Student: What surface does this nanobody cover on its target, the bacterial thiosulfate sulfurtransferase GlpE?

The target sequence is MEFLLPSAAHQFLQANANALFVDCRSEMEYLFVGHPAGAIHVAWNDGPDWEINPHFVPSVRKLAGAGGERPVLLICRSGNRSAAAGEALEAAGFRNVYGVLHGFEGDLDAVHHRNAVNGWRFDGLPWEQC

The starting nanobody is QLQLVESGGGLVQAGGSLRLSCTASGSTYNAGWFRQGPGKEREFVASIDGSGGSTYYADSVKGRFTISRDNAKNTLYLQMNSLKSEDTAVYYCAAEELTDSDIAIFHWGKGTRVTVSS

Folding the sequences together gives this model.
Amino acid sequence: MEFLLPSAAHQFLQANANALFVDCRSEMEYLFVGHPAGAIHVAWNDGPDWEINPHFVPSVRKLAGAGGERPVLLICRSGNRSAAAGEALEAAGFRNVYGVLHGFEGDLDAVHHRNAVNGWRFDGLPWEQC
Amino acid sequence: QLQLVESGGGLVQAGGSLRLSCTASGSTYNAGWFRQGPGKEREFVASIDGSGGSTYYADSVKGRFTISRDNAKNTLYLQMNSLKSEDTAVYYCAAEELTDSDIAIFHWGKGTRVTVSS
């Protein structure tokens, strides 16, 4: 799978109206921290146990439809969950899987804060809460 | 493990005000308030990011409630004005533990009761 910088991922979504944009973070992150505009929430894992969601691939398949050709763009906090989720989608036959490099909140800075160095929100791309 | 303690709840007449506090035993990042009224499910009230720059409110409380934080004191506040009977609930603080983990781990307080009498 390919990772795109947030600005390139945004341009990709604008150029590919049929692309499915999936936020694979926890529900608390999606609703409470915020999420990219137009992203549909399908958690890769969620608390309290943080086990992999066994319905992740079936849920994405239901949204994307049959065939495996529809582009799927994944976003998480900083990229790690998107890599794991994307690997699972590719194993299930999806052929056009992308991730957002640095994710929604980006990397930690020197004082352990996010949204201070990179990420979708740091770059000022469209996002909303709730 | 991170502990959150709410305070400031009580009995207040409709139209009155209360200020809730939530003190954390350590540093937090994203934080907010939820509430659960009698016979109702827990609902979102307000959220604030780690720096305090971004806030969000449920439609039912917009213009009446203000969320704020003092990171030097590890304390989150909810100023509740123009209280209505519908605001009667147990108010819960929730906060994300400040870690280098890619997973956002949220903790909950035990709640503080707010009763708004007519």

Tutor: It covers a hydrophobic helical patch at M28, F32 and V33, and neighboring loops bearing W50, R77 and R114. Numbering runs sequentially along each chain, without an antibody scheme. Every structure and binding outcome here is computed, and none is measured.

Student: What does T99E do as a first step?

Tutor: Predicted binding is essentially unchanged. Neither threonine nor glutamate at this binder position keeps a contact with the target. The parent sequence, meaning the best design so far, stays as it is.

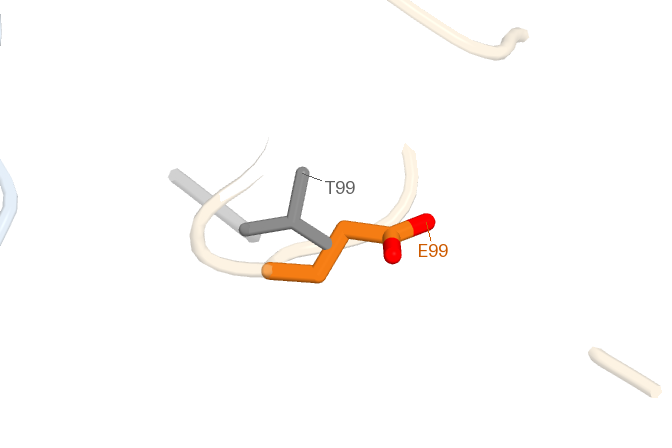
T99E is shown with the old side chain gray and the new one orange; target residues, blue in these close-ups, are too distant to appear. Only one of the repeated predictions is pictured each time, with dashes for its possible hydrogen bonds; the text goes by what most predictions agree on, which may be fewer bonds.

Student: What about G32W/D100Y?

Tutor: The pair comes out level in the prediction and is not kept. Glycine only grazes the target's F32, whereas tryptophan packs against M28, F32 and V33 and hydrogen-bonds to the F32 backbone. Position 100 trades faint contacts with the target's L108 and R114 for packing against H112. The binder's D102 and F106 lose contacts, however, which may offset the additions.

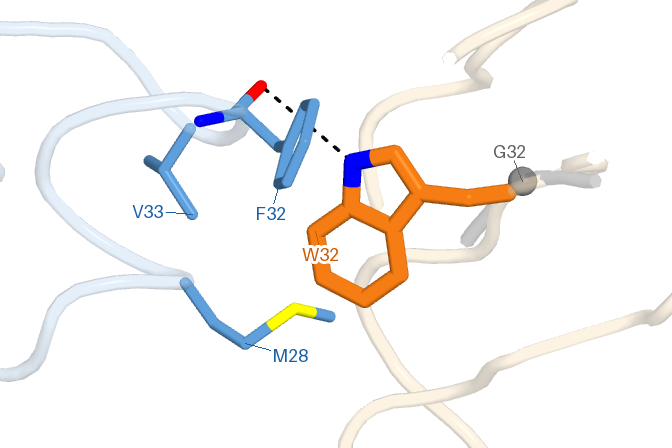
G32W is shown with target residues M28, F32 and V33.

Student: And Y56T/E96Y?

Tutor: That is a predicted loss. In the parent sequence, Y56 rests against the target's Q129, and E96 forms a salt bridge with its R77. Tyrosine cannot supply that charge, but the variant has no reliable pose, and this step cannot separate the substitutions.

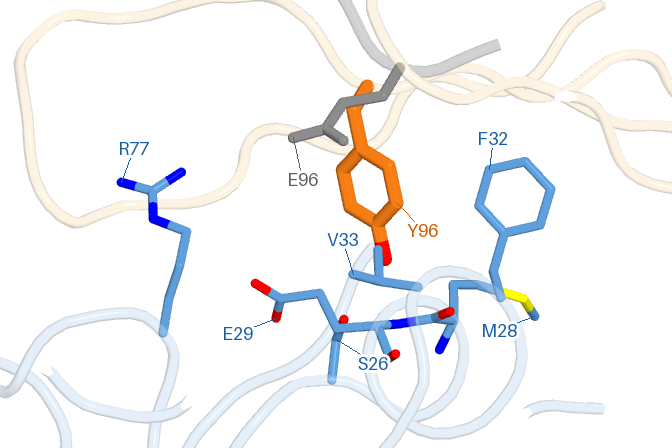
E96Y is shown among target residues including E29, F32 and R77.

Student: How does L98R/I103W fare?

Tutor: It comes out behind in the prediction. L98 has no lasting target contact, while I103 lies against the target's W50. A bulky tryptophan might fit poorly there, but the variant's placement is uncertain and either substitution could be responsible.

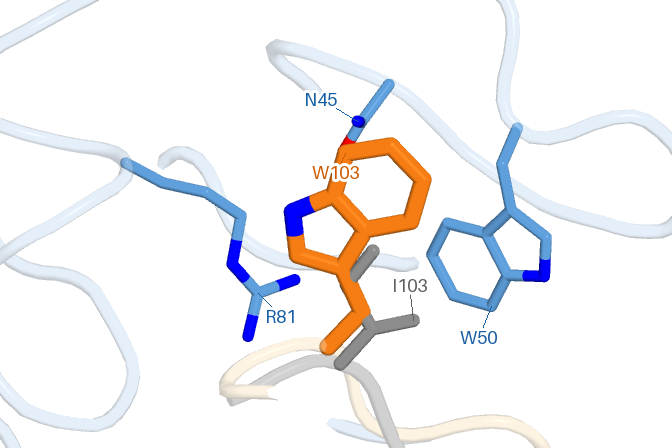
I103W is shown with target residues N45, W50 and R81.

Student: What happens with S51G?

Tutor: It is predicted to improve binding and enters the parent sequence. Serine makes no steady contact, and glycine merely brushes the target's H113, so contacts explain little. Glycine may let the binder's loop adopt a backbone shape that serine disfavors.

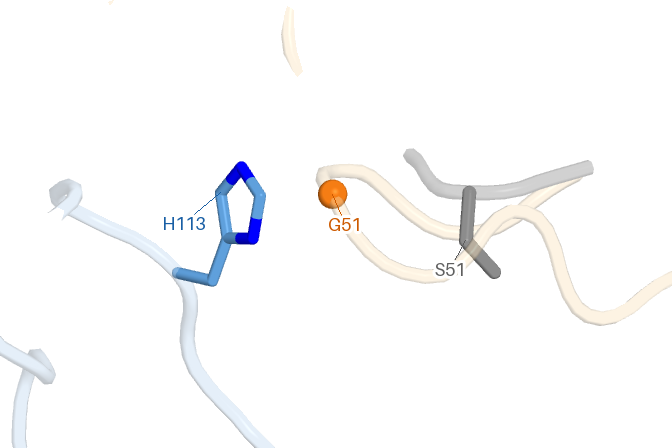
S51G is shown beside target residue H113.

Student: And I105V/F106M?

Tutor: Together they are predicted to diminish binding. Valine loses isoleucine's light touch on the target's W50, while methionine meets the same M28, F32 and V33 as phenylalanine. Elsewhere, despite some new contacts, the binder's N30, F44 and S47 lose their packing on that patch, and its E96 nears the target's like-charged E105. That rearrangement may be the cost, though neither substitution is isolated.

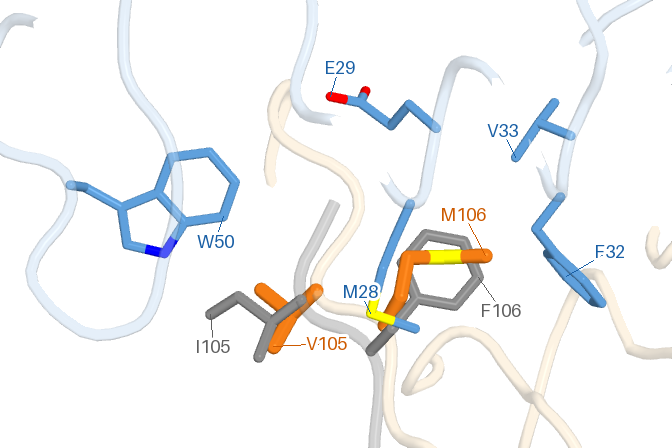
I105V/F106M is shown with target residues M28, E29, F32, V33 and W50.

Student: What does E96Q do?

Tutor: It is predicted to impair binding, and no dependable pose emerges. Glutamine is about the size of glutamate but cannot form the salt bridge to the target's R77. This suggests that the charge matters, consistent with the step containing E96Y.

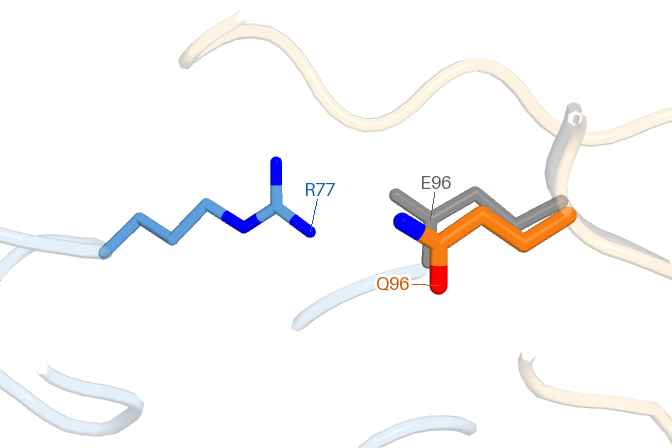
E96Q is shown beside target residue R77.

Student: What about D102T/A104H?

Tutor: The predicted loss is large. In the parent sequence, D102 hydrogen-bonds to the target's S78, forms a salt bridge with R114 and bonds through its own backbone to R81. A104 sits against the target's E29. The variant cannot be placed confidently, so lost charge and crowding by histidine are only possible explanations.

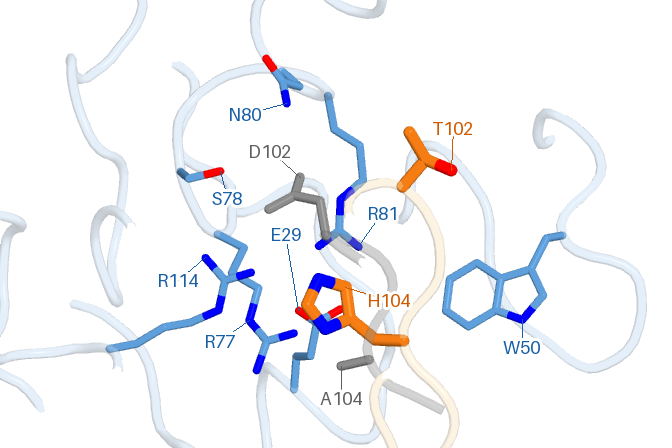
D102T/A104H is laid onto the earlier design's pose, with target residues including E29, S78, R81 and R114.

Student: And D102T alone?

Tutor: It comes out behind in the prediction, though less severely, again without a reliable pose. Threonine can hydrogen-bond but cannot replace aspartate's charge beside the target's R114. The comparison suggests that A104H adds harm of its own in the pair.

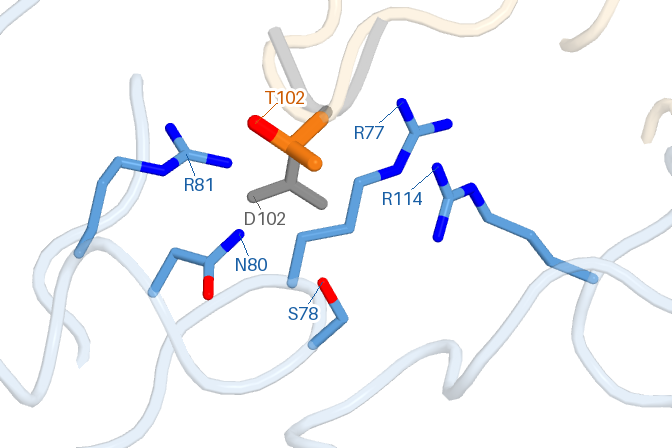
D102T is shown with target residues R77, S78, N80, R81 and R114.

Student: How does Y56T do alone?

Tutor: It is a predicted loss too. In the current parent sequence, tyrosine hydrogen-bonds to the target's R121 and packs against R121, W127 and Q129. Threonine is probably too short to span that surface, although its pose is uncertain.

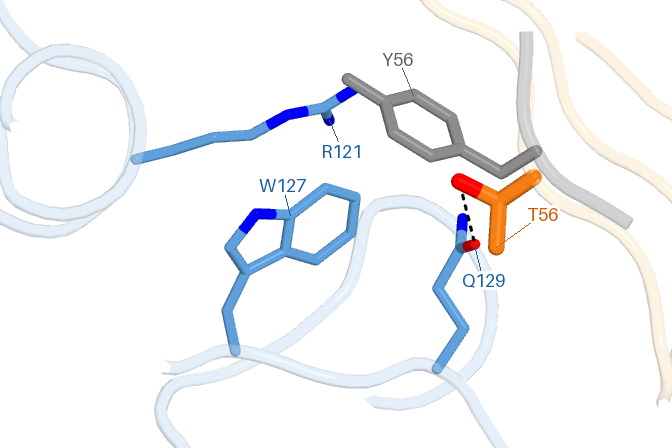
Y56T is shown with target residues R121, W127 and Q129.

Student: What comes of N30H/A94Y?

Tutor: A predicted gain, and both are carried forward. Histidine preserves asparagine's packing on the target's V33 and its hydrogen bond to E105. Where alanine hardly reaches the target's M28 and F32, tyrosine packs against both and hydrogen-bonds to the F32 backbone. The binder's R42 also gains a salt bridge with the target's E27, while its own Y29, S47 and Y56 lose some packing. Fuller coverage of the hydrophobic patch is a plausible reason, but the credit belongs to the pair.

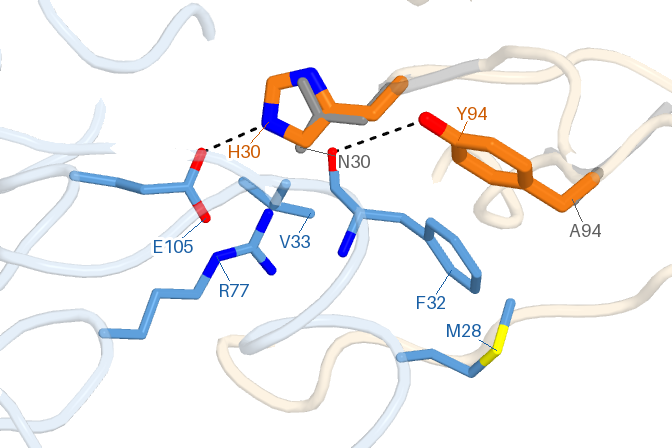
N30H/A94Y is shown with target residues M28, F32, V33, R77 and E105.

Student: And G52D?

Tutor: It comes out ahead in the prediction and joins the parent sequence. A glancing contact with the target's H113 gives way to one with N115. The binder's G51 backbone now hydrogen-bonds to H113, so the benefit may be indirect, even though its D49 approaches the target's negatively charged E105.

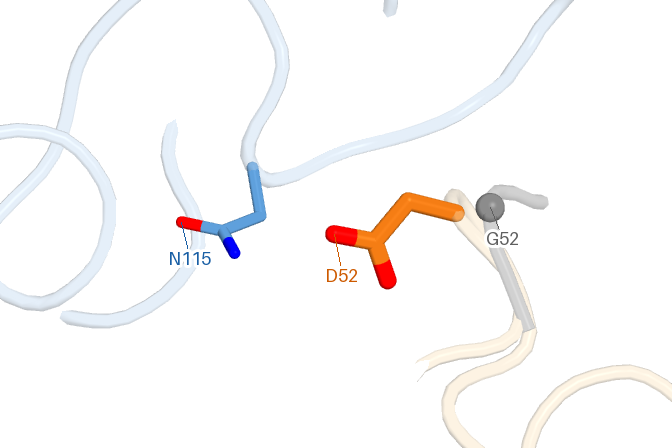
G52D is shown beside target residue N115.

Student: What does D102I do?

Tutor: It is predicted to impair binding severely. Aspartate's hydrogen bond to the target's S78 and salt bridge with R114 disappear, and isoleucine only skims R77, N80 and R114. The binder's D100 also loses its hydrogen bond to the target's H112. Together with D102T, this suggests that the arginine-rich site favors a negative side chain.

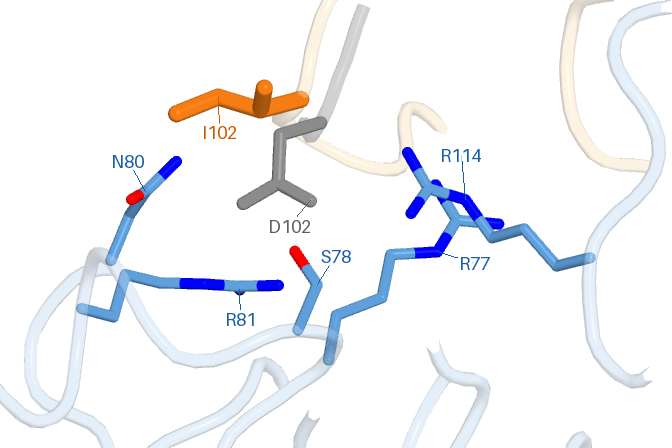
D102I is shown with target residues R77, S78, N80, R81 and R114.

Student: How about Y56R?

Tutor: It falls behind in the prediction. Arginine still lies against the target's W127, but hydrogen-bonds to Q129 instead of R121, and the bond from the binder's D100 to the target's H112 is lost. Since threonine also falls short, tyrosine's combination of ring and hydroxyl seems to suit this spot.

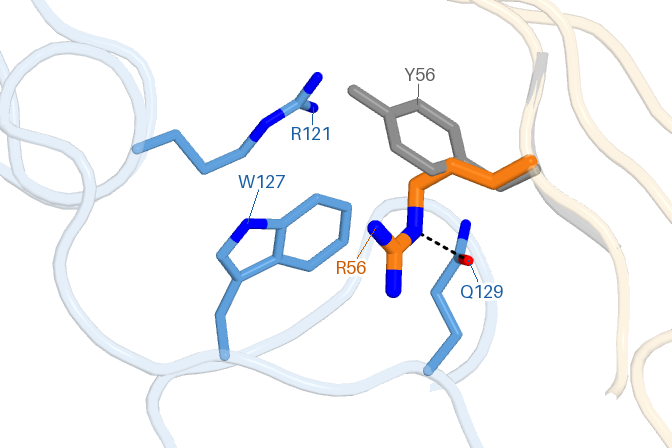
Y56R is shown with target residues R121, W127 and Q129.

Student: And L98K?

Tutor: It is predicted to boost binding and is kept. Neither leucine nor lysine holds a target contact. The binder's D100 gains packing against the target's L108, but the contacts offer no direct explanation. The earlier L98R comes paired with I103W, so it says little about positive charge here.

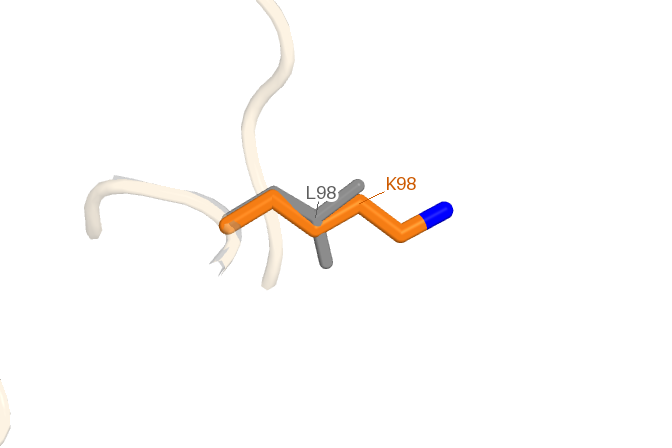
L98K is shown with no target residue near enough to draw.

Student: What happens with A104R?

Tutor: It brings a large predicted loss. Alanine nestles against the target's E29, whereas arginine only grazes E27 and G47, and the whole binder shifts. Its Y29 loses a hydrogen bond to the target's R114 backbone, and its H30 loses its hold on E105. Along with the pair containing A104H, this suggests there is little room for a large side chain.

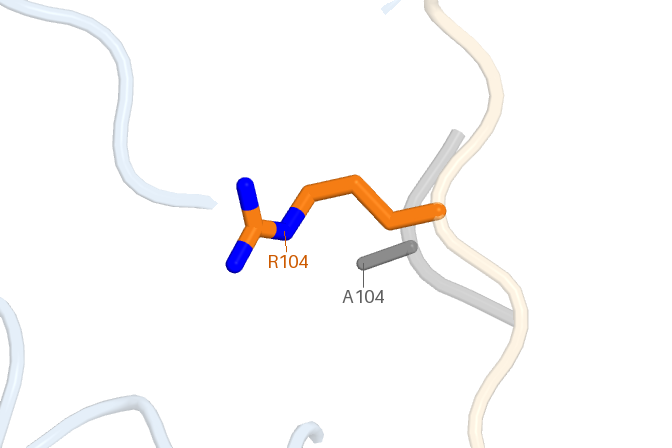
A104R is shown with the old binder laid onto the new pose and no target residue near enough to draw.

Student: Which design is best overall?

Tutor: The one carrying N30H/S51G/G52D/A94Y/L98K. It comes out far ahead of the start in the prediction, with a confidently modelled interface.

Its sequence is QLQLVESGGGLVQAGGSLRLSCTASGSTYHAGWFRQGPGKEREFVASIDGGDGSTYYADSVKGRFTISRDNAKNTLYLQMNSLKSEDTAVYYCYAEEKTDSDIAIFHWGKGTRVTVSS

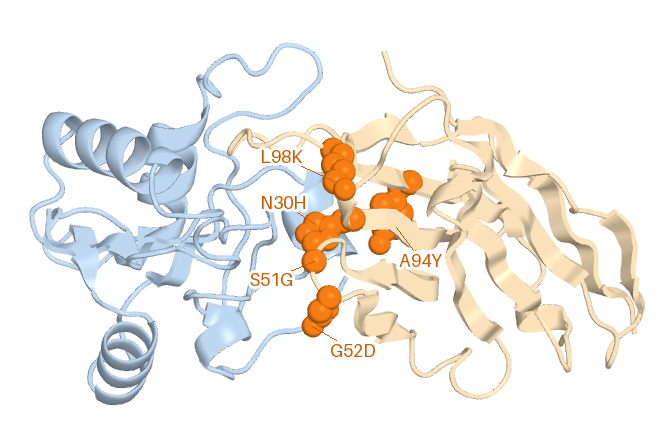
The final complex is shown with the target pale blue, the binder pale orange and the side chains that differ from the start as orange spheres.

Student: So what does this target want from a binder?

Tutor: The predictions favor acidic side chains facing its arginines: glutamate at binder position 96 for R77, and aspartate at 102 for R114 and nearby S78. They favor aromatic cover over the target's M28, F32 and V33, supplied by binder residues including F106 and Y94, the latter introduced together with H30. Tyrosine suits position 56, against the target's W127, and small alanine suits 104, against E29. The isoleucines at 103 and 105 pack on the target's W50, though neither is varied alone. G51, D52 and K98 are favored in the binder too, perhaps through loop shape.

The predictions argue against removing the charge at 96 or 102, replacing Y56 with a short or positive side chain, and putting bulk at 104.